The target is the Inhibitor I9 domain of subtilisin-like protease SBT3.18 from Arabidopsis thaliana.

Target sequence: VYVVYLGANRLKNAALASSHHLHLLSKVFTSKDDAEQSMLYSYNNGFLGFSAKLNSTQAASLAKLNQVITVFKSKSLKLH

Starting binder: SEGLRRLLRLLRRIERVAPPDQARSARKIVDEIISVYREGEYAAADATARGIAPIFEEVLREYEHN

All structures and outcomes here are computed predictions, not experimental measurements.

## Variant 1: S25M/I52K

Swapped into the starting design, S25M/I52K severely impairs predicted binding. Originally, binder Ser25 hydrogen-bonds to target Thr70 and the Val71 backbone, while binder Ile52 rests on target Tyr5 and Phe47. The variant cannot be placed reliably. A charge against those rings may be costly, but neither substitution is tested alone.

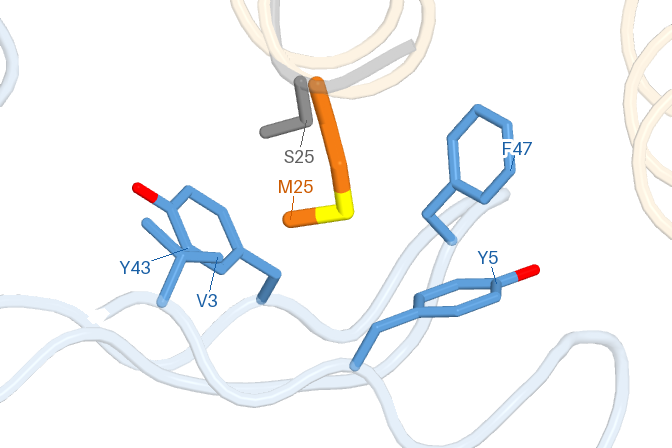
S25M near target Val3, Tyr5, Tyr43 and Phe47, with the old binder overlaid on the new pose (old side chain gray, new orange, target blue). Here and below, any dashes link polar atoms that lie close in one sampled model; the text counts only contacts that most of the models share.

## Variant 2: T48N/I52F

Once T48N/I52F is made, the modelled interaction is undermined. Binder Asn48 hydrogen-bonds to target Tyr5, where threonine only packed, and binder Phe52 reaches target Val3. However, binder Glu32 loses its bond to Tyr5 and Ile55 its contact with Val3, so the new contacts may simply displace old ones.

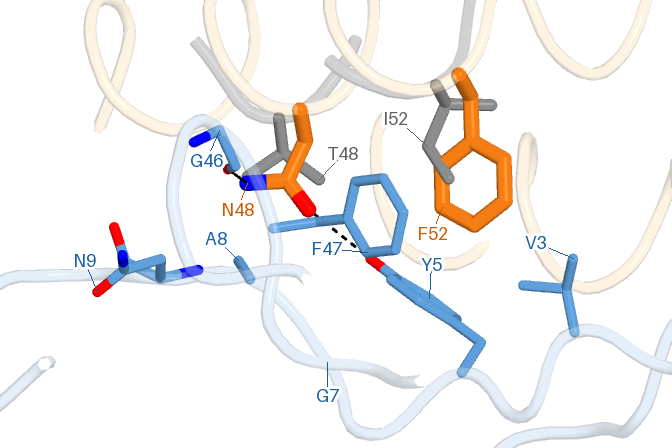
T48N/I52F beside target Val3, Tyr5, Ala8 and Phe47.

## Variant 3: S25A/E32N/T48A

For S25A/E32N/T48A, the predicted change in binding is an increase, and this variant becomes the current lead. Binder Ala25 gives up serine's hydrogen bonds but stays against target Phe72. Binder Asn32 keeps the bond to target Tyr5, and Ala48 retains only its contact with target Ala8 and a backbone bond to target Gly46. Burying fewer polar or charged groups may outweigh the lost contacts.

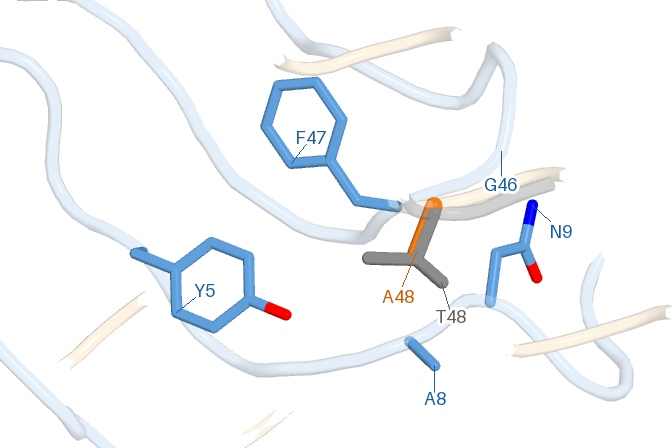
T48A beside target Tyr5, Ala8, Gly46 and Phe47.

## Variant 4: V36Y/A47S

Introducing V36Y/A47S leaves predicted affinity about the same. Binder Tyr36 keeps valine's contact with target Ala8, bonds to its backbone and reaches target Arg10, while binder Ser47 settles against target Gly46. Binder Gln22 loses its bond to the backbone of target Lys73, perhaps offsetting these gains. Neither substitution is kept.

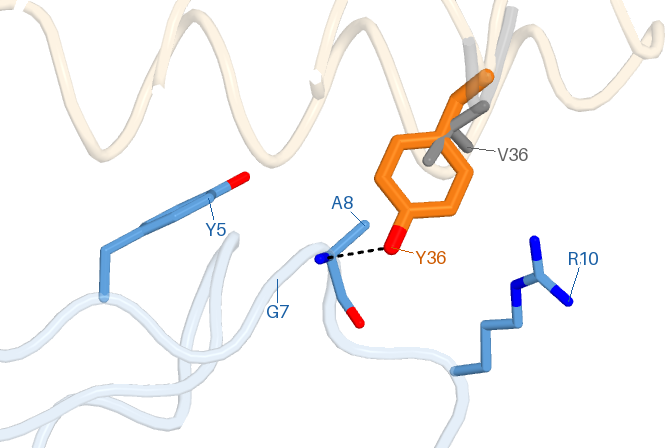
V36Y beside target Ala8 and Arg10.

## Variant 5: A25W/I52F/V59T

Swapped into the current lead, A25W/I52F/V59T impairs computed binding. Binder Trp25 and Phe52 both lie against target Phe72, but binder Thr59 loses the contact valine made with that ring, and binder Phe56 also disengages. The added aromatic bulk seems a poor replacement for the earlier packing.

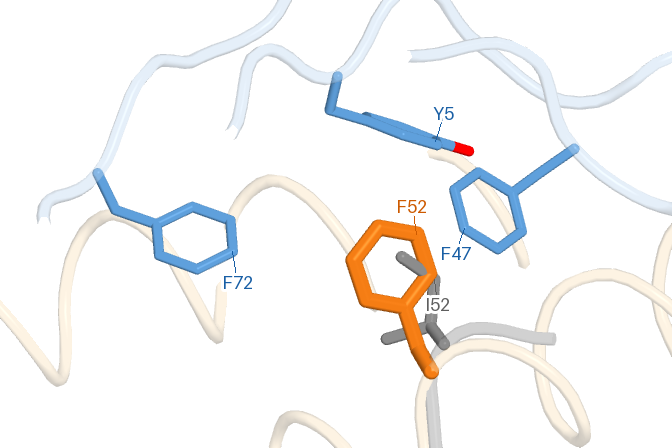
I52F among target Tyr5, Phe47 and Phe72.

## Variant 6: N32W/I55V/V59L

Once N32W/I55V/V59L is made, the predicted interaction is badly undermined, leaving no dependable binding geometry. In the current lead, Asn32 bonds to target Tyr5, Ile55 spans target Tyr43, Phe47, Phe72 and Leu77, and Val59 meets Phe72. Tryptophan may crowd the first site, and valine may underfill the second.

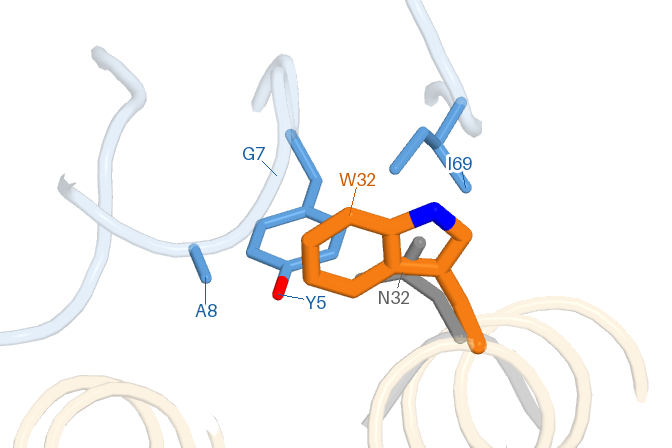
N32W near target Tyr5, Gly7, Ala8 and Ile69.

## Variant 7: I33H/E62A

For I33H/E62A, predicted binding decreases. Binder Glu62 hydrogen-bonds to side chains and backbone along target Ser74, Lys75 and Ser76, whereas Ala62 merely touches Lys75. Binder position 33 loses only a glancing contact with target Tyr5, so the missing hydrogen bonds are the likelier cause.

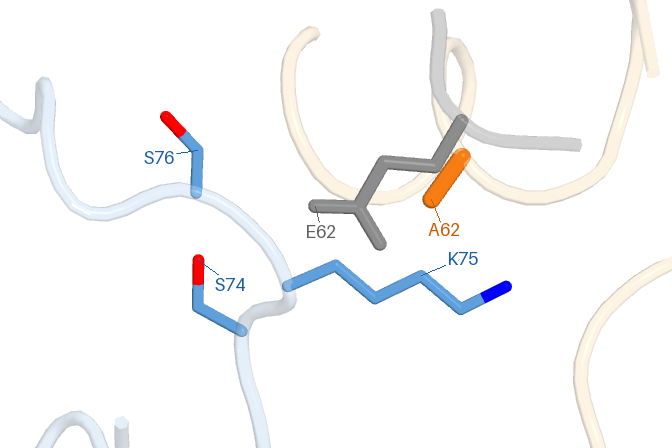
E62A beside target Ser74, Lys75 and Ser76.

## Variant 8: A25S/A48T/I52M

Introducing A25S/A48T/I52M keeps expected affinity roughly level, and the current lead stays. Binder Ser25 regains its hydrogen bonds to target Thr70 and Val71, and binder Thr48 bonds to the backbone of target Asn9 and Gly46. Binder Met52 covers the same rings as isoleucine. The added bonds may only repay the cost of shedding water.

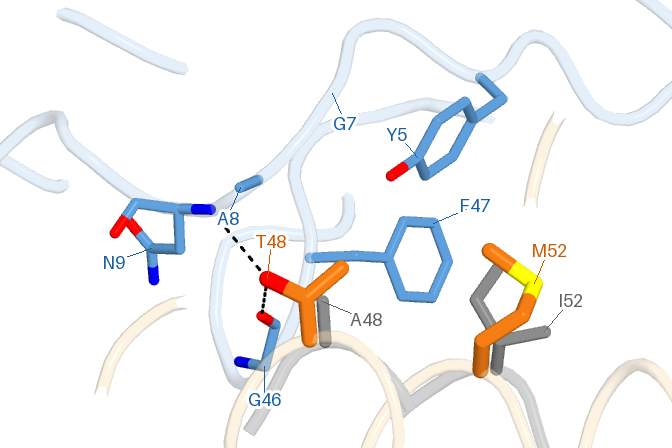
A48T/I52M beside target Tyr5, Asn9, Gly46 and Phe47.

## Variant 9: I29W/A48V

Swapped into the current lead, I29W/A48V sharply impairs predicted binding, and the binder's placement becomes uncertain. Beforehand, binder Ile29 fits against target Tyr5 and Thr70, and binder Ala48 forms a backbone bond with target Gly46. Either site may lack room for its larger replacement.

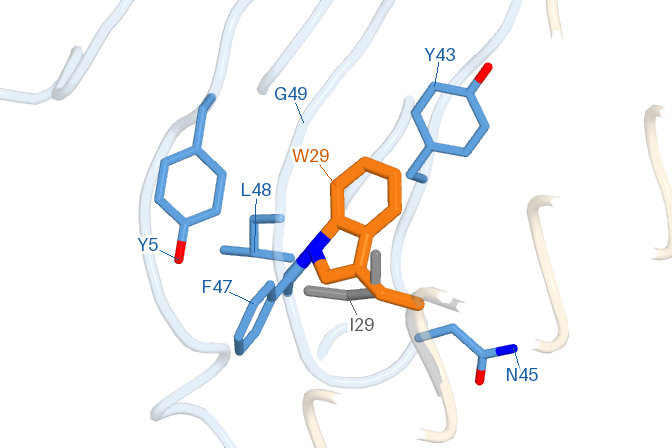
I29W near target Tyr5, Tyr43 and Phe47, with the old binder overlaid on the new pose.

## Variant 10: A25S/A48T

Once A25S/A48T is made, the modelled interaction is probably weakened. Both binder residues recover their starting contacts, while binder Phe56 loses touch with target Phe72. As in variant 8, the two hydroxyl groups add hydrogen bonds without an apparent advantage over alanine.

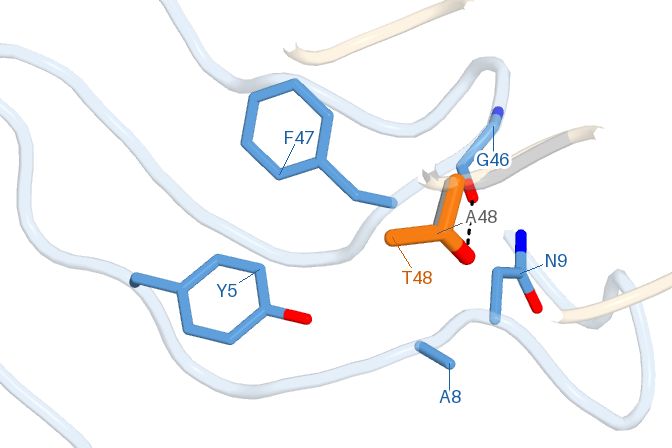
A48T beside target Tyr5, Ala8, Gly46 and Phe47.

## Variant 11: N32S/I52M

For N32S/I52M, predicted binding shows essentially no change, and the pair is not retained. Binder Ser32 still touches target Ile69 but loses asparagine's bond and packing with target Tyr5. Binder Met52 preserves isoleucine's contacts. The bond to Tyr5 thus appears dispensable, at least alongside methionine.

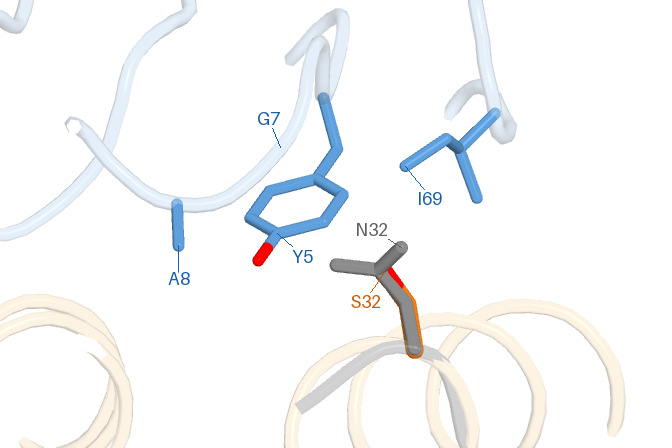
N32S near target Tyr5 and Ile69.

## Variant 12: K28Y/I29Y

Introducing K28Y/I29Y greatly lowers predicted affinity, and no trustworthy complex emerges. In the current lead, Lys28 and Ile29 both lean on target Thr70, and Ile29 also meets target Tyr5. Together with variant 9, this suggests that position 29 accommodates aromatic rings poorly, although neither variant isolates it.

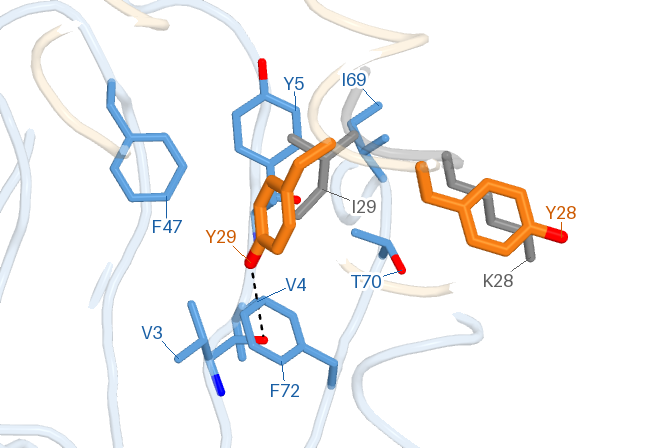
K28Y/I29Y near target Tyr5, Ile69, Thr70 and Phe72.

## Variant 13: K28N/G51I

Swapped into the current lead, K28N/G51I strongly impairs computed binding, with no reliable docking. Binder Lys28 previously lay against target Thr70, and binder Gly51 grazed target Phe47. A branched side chain in place of glycine may collide with that ring, though the loss of lysine could also matter.

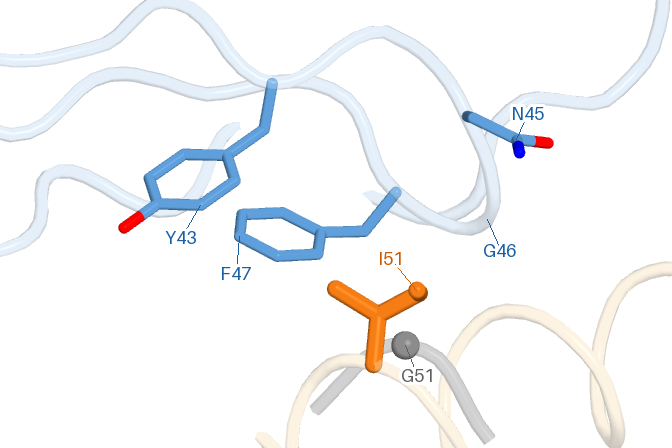
G51I near target Tyr43, Asn45, Gly46 and Phe47.

## Variant 14: A44D/F56I

Once A44D/F56I is made, the predicted interaction is strengthened, and this variant becomes the current lead. Binder Asp44 brushes target Asn9 and Arg10 in addition to alanine's faint contacts, while binder Ile56 gives up phenylalanine's contact with target Phe72. A negative charge near Arg10 may help, but Asp44 forms no salt bridge, and the contacts do not clearly explain the gain.

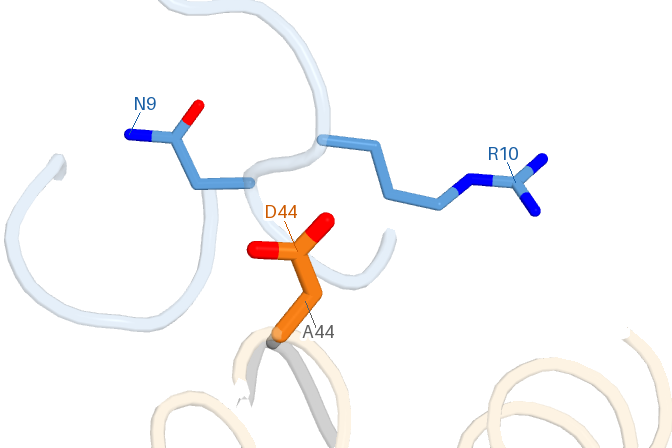
A44D near target Asn9 and Arg10.

## Variant 15: R9S/D31N/A47S

For R9S/D31N/A47S, the computed change in binding is negligible. Binder positions 9 and 31 have no lasting target contact before or after, and Ser47, like alanine, only skims target Gly46. A salt bridge appears between binder Asp44 and target Lys12 without evident benefit. The current lead stands.

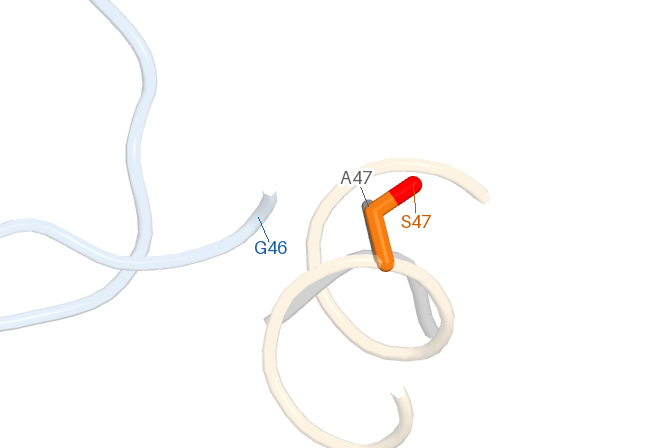
A47S beside target Gly46.

## Variant 16: D44P/E57R

Introducing D44P/E57R roughly maintains predicted affinity, and neither substitution is adopted. Binder Pro44 lightly touches the same target residues as aspartate, while binder position 57 stays off the interface. This weakens the idea that charge at position 44 explains variant 14.

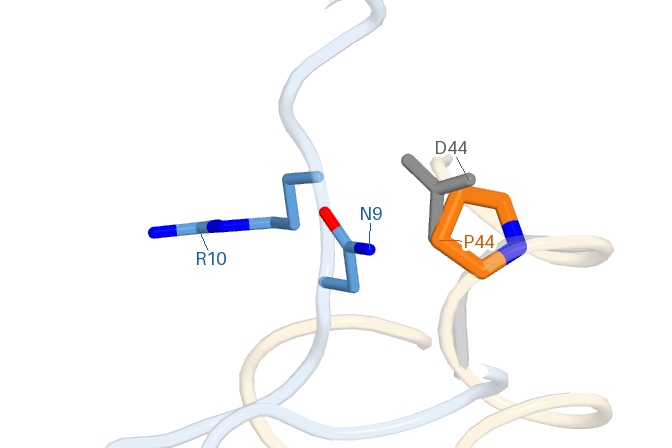
D44P near target Asn9 and Arg10.

## Variant 17: D31N/D46E

Swapped into the current lead, D31N/D46E slightly boosts predicted binding, and both substitutions are carried forward. Neither binder position holds a persistent contact with the target before or after, so the contacts leave this small gain unexplained.

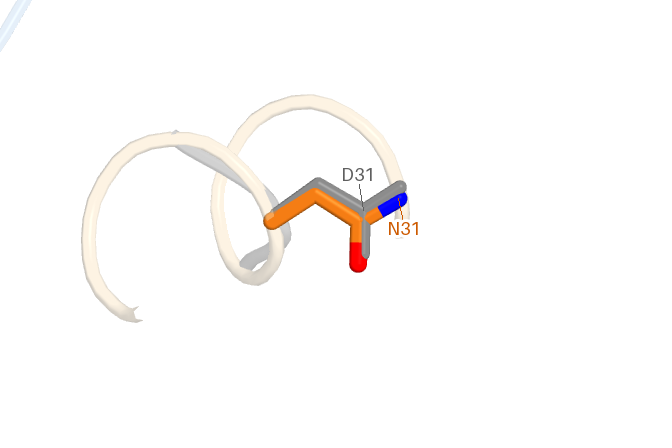
D31N, with no target residue close enough to be drawn.

## Variant 18: D44P/V59L

Once D44P/V59L is made, the modelled interaction remains about as strong as in the current lead, which is retained. Binder Leu59 keeps valine's contact with target Phe72 and extends to target Ser74, while binder Pro44 stays peripheral. Position 59 appears to tolerate a somewhat larger aliphatic side chain.

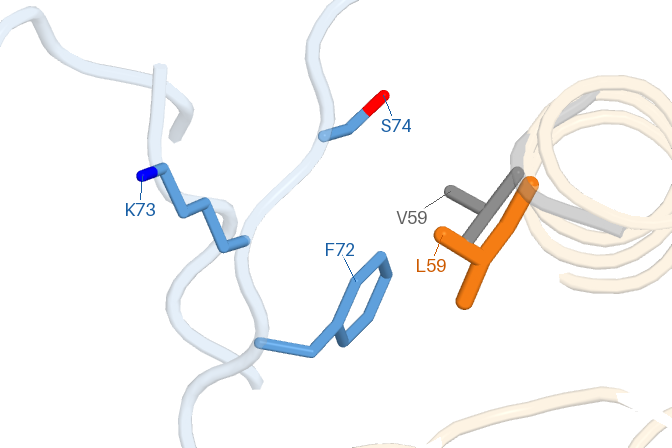
V59L beside target Phe72, Lys73 and Ser74.

## What the target wants

The best design is variant 17, which carries S25A/D31N/E32N/A44D/D46E/T48A/F56I and is predicted to bind far better than the starting binder.

Final sequence: SEGLRRLLRLLRRIERVAPPDQARAARKIVNNIISVYREGEYADAEAAARGIAPIIEEVLREYEHN

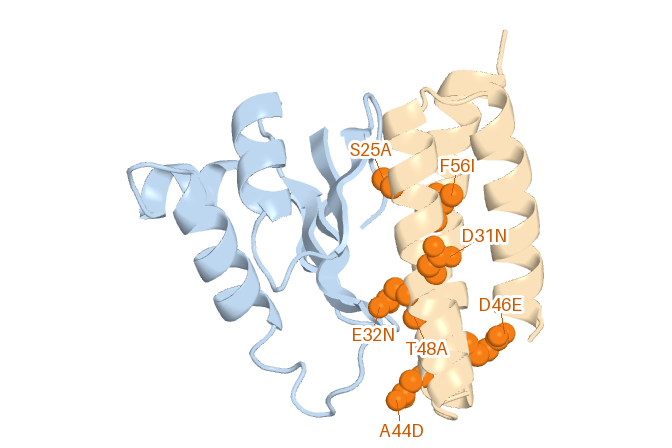
The final complex, with the target pale blue, the binder pale orange and side chains that differ from the start as orange spheres.

The predictions favor aliphatic side chains on the binder's second and third helices, laid across the target's strand residues Tyr5, Tyr43, Phe47 and Phe72. Binder Ile29, Ile52, Ile55 and Val59 supply this core, with methionine tolerated at 52 and leucine at 59. Small residues suit the close approaches: alanine at 25 and 48, and glycine at 51.

Polar contacts frame the core. Binder Glu62 bonds along target Ser74 to Ser76, binder Glu39 pairs with target Arg10, and binder Gln22 and the Ala48 backbone bond to the target backbone at Lys73 and Gly46, respectively. A compact polar residue, asparagine or serine, suits binder position 32.

The predictions disfavor variants with aromatic residues at binder positions 29 or 52, lysine at 52, bulk at 25, 32 or 51, or shortened side chains at 55 or 62. Each warning is an inference from substitutions made in combination. Extra hydrogen bonds or contacts alone do not reliably improve predicted binding.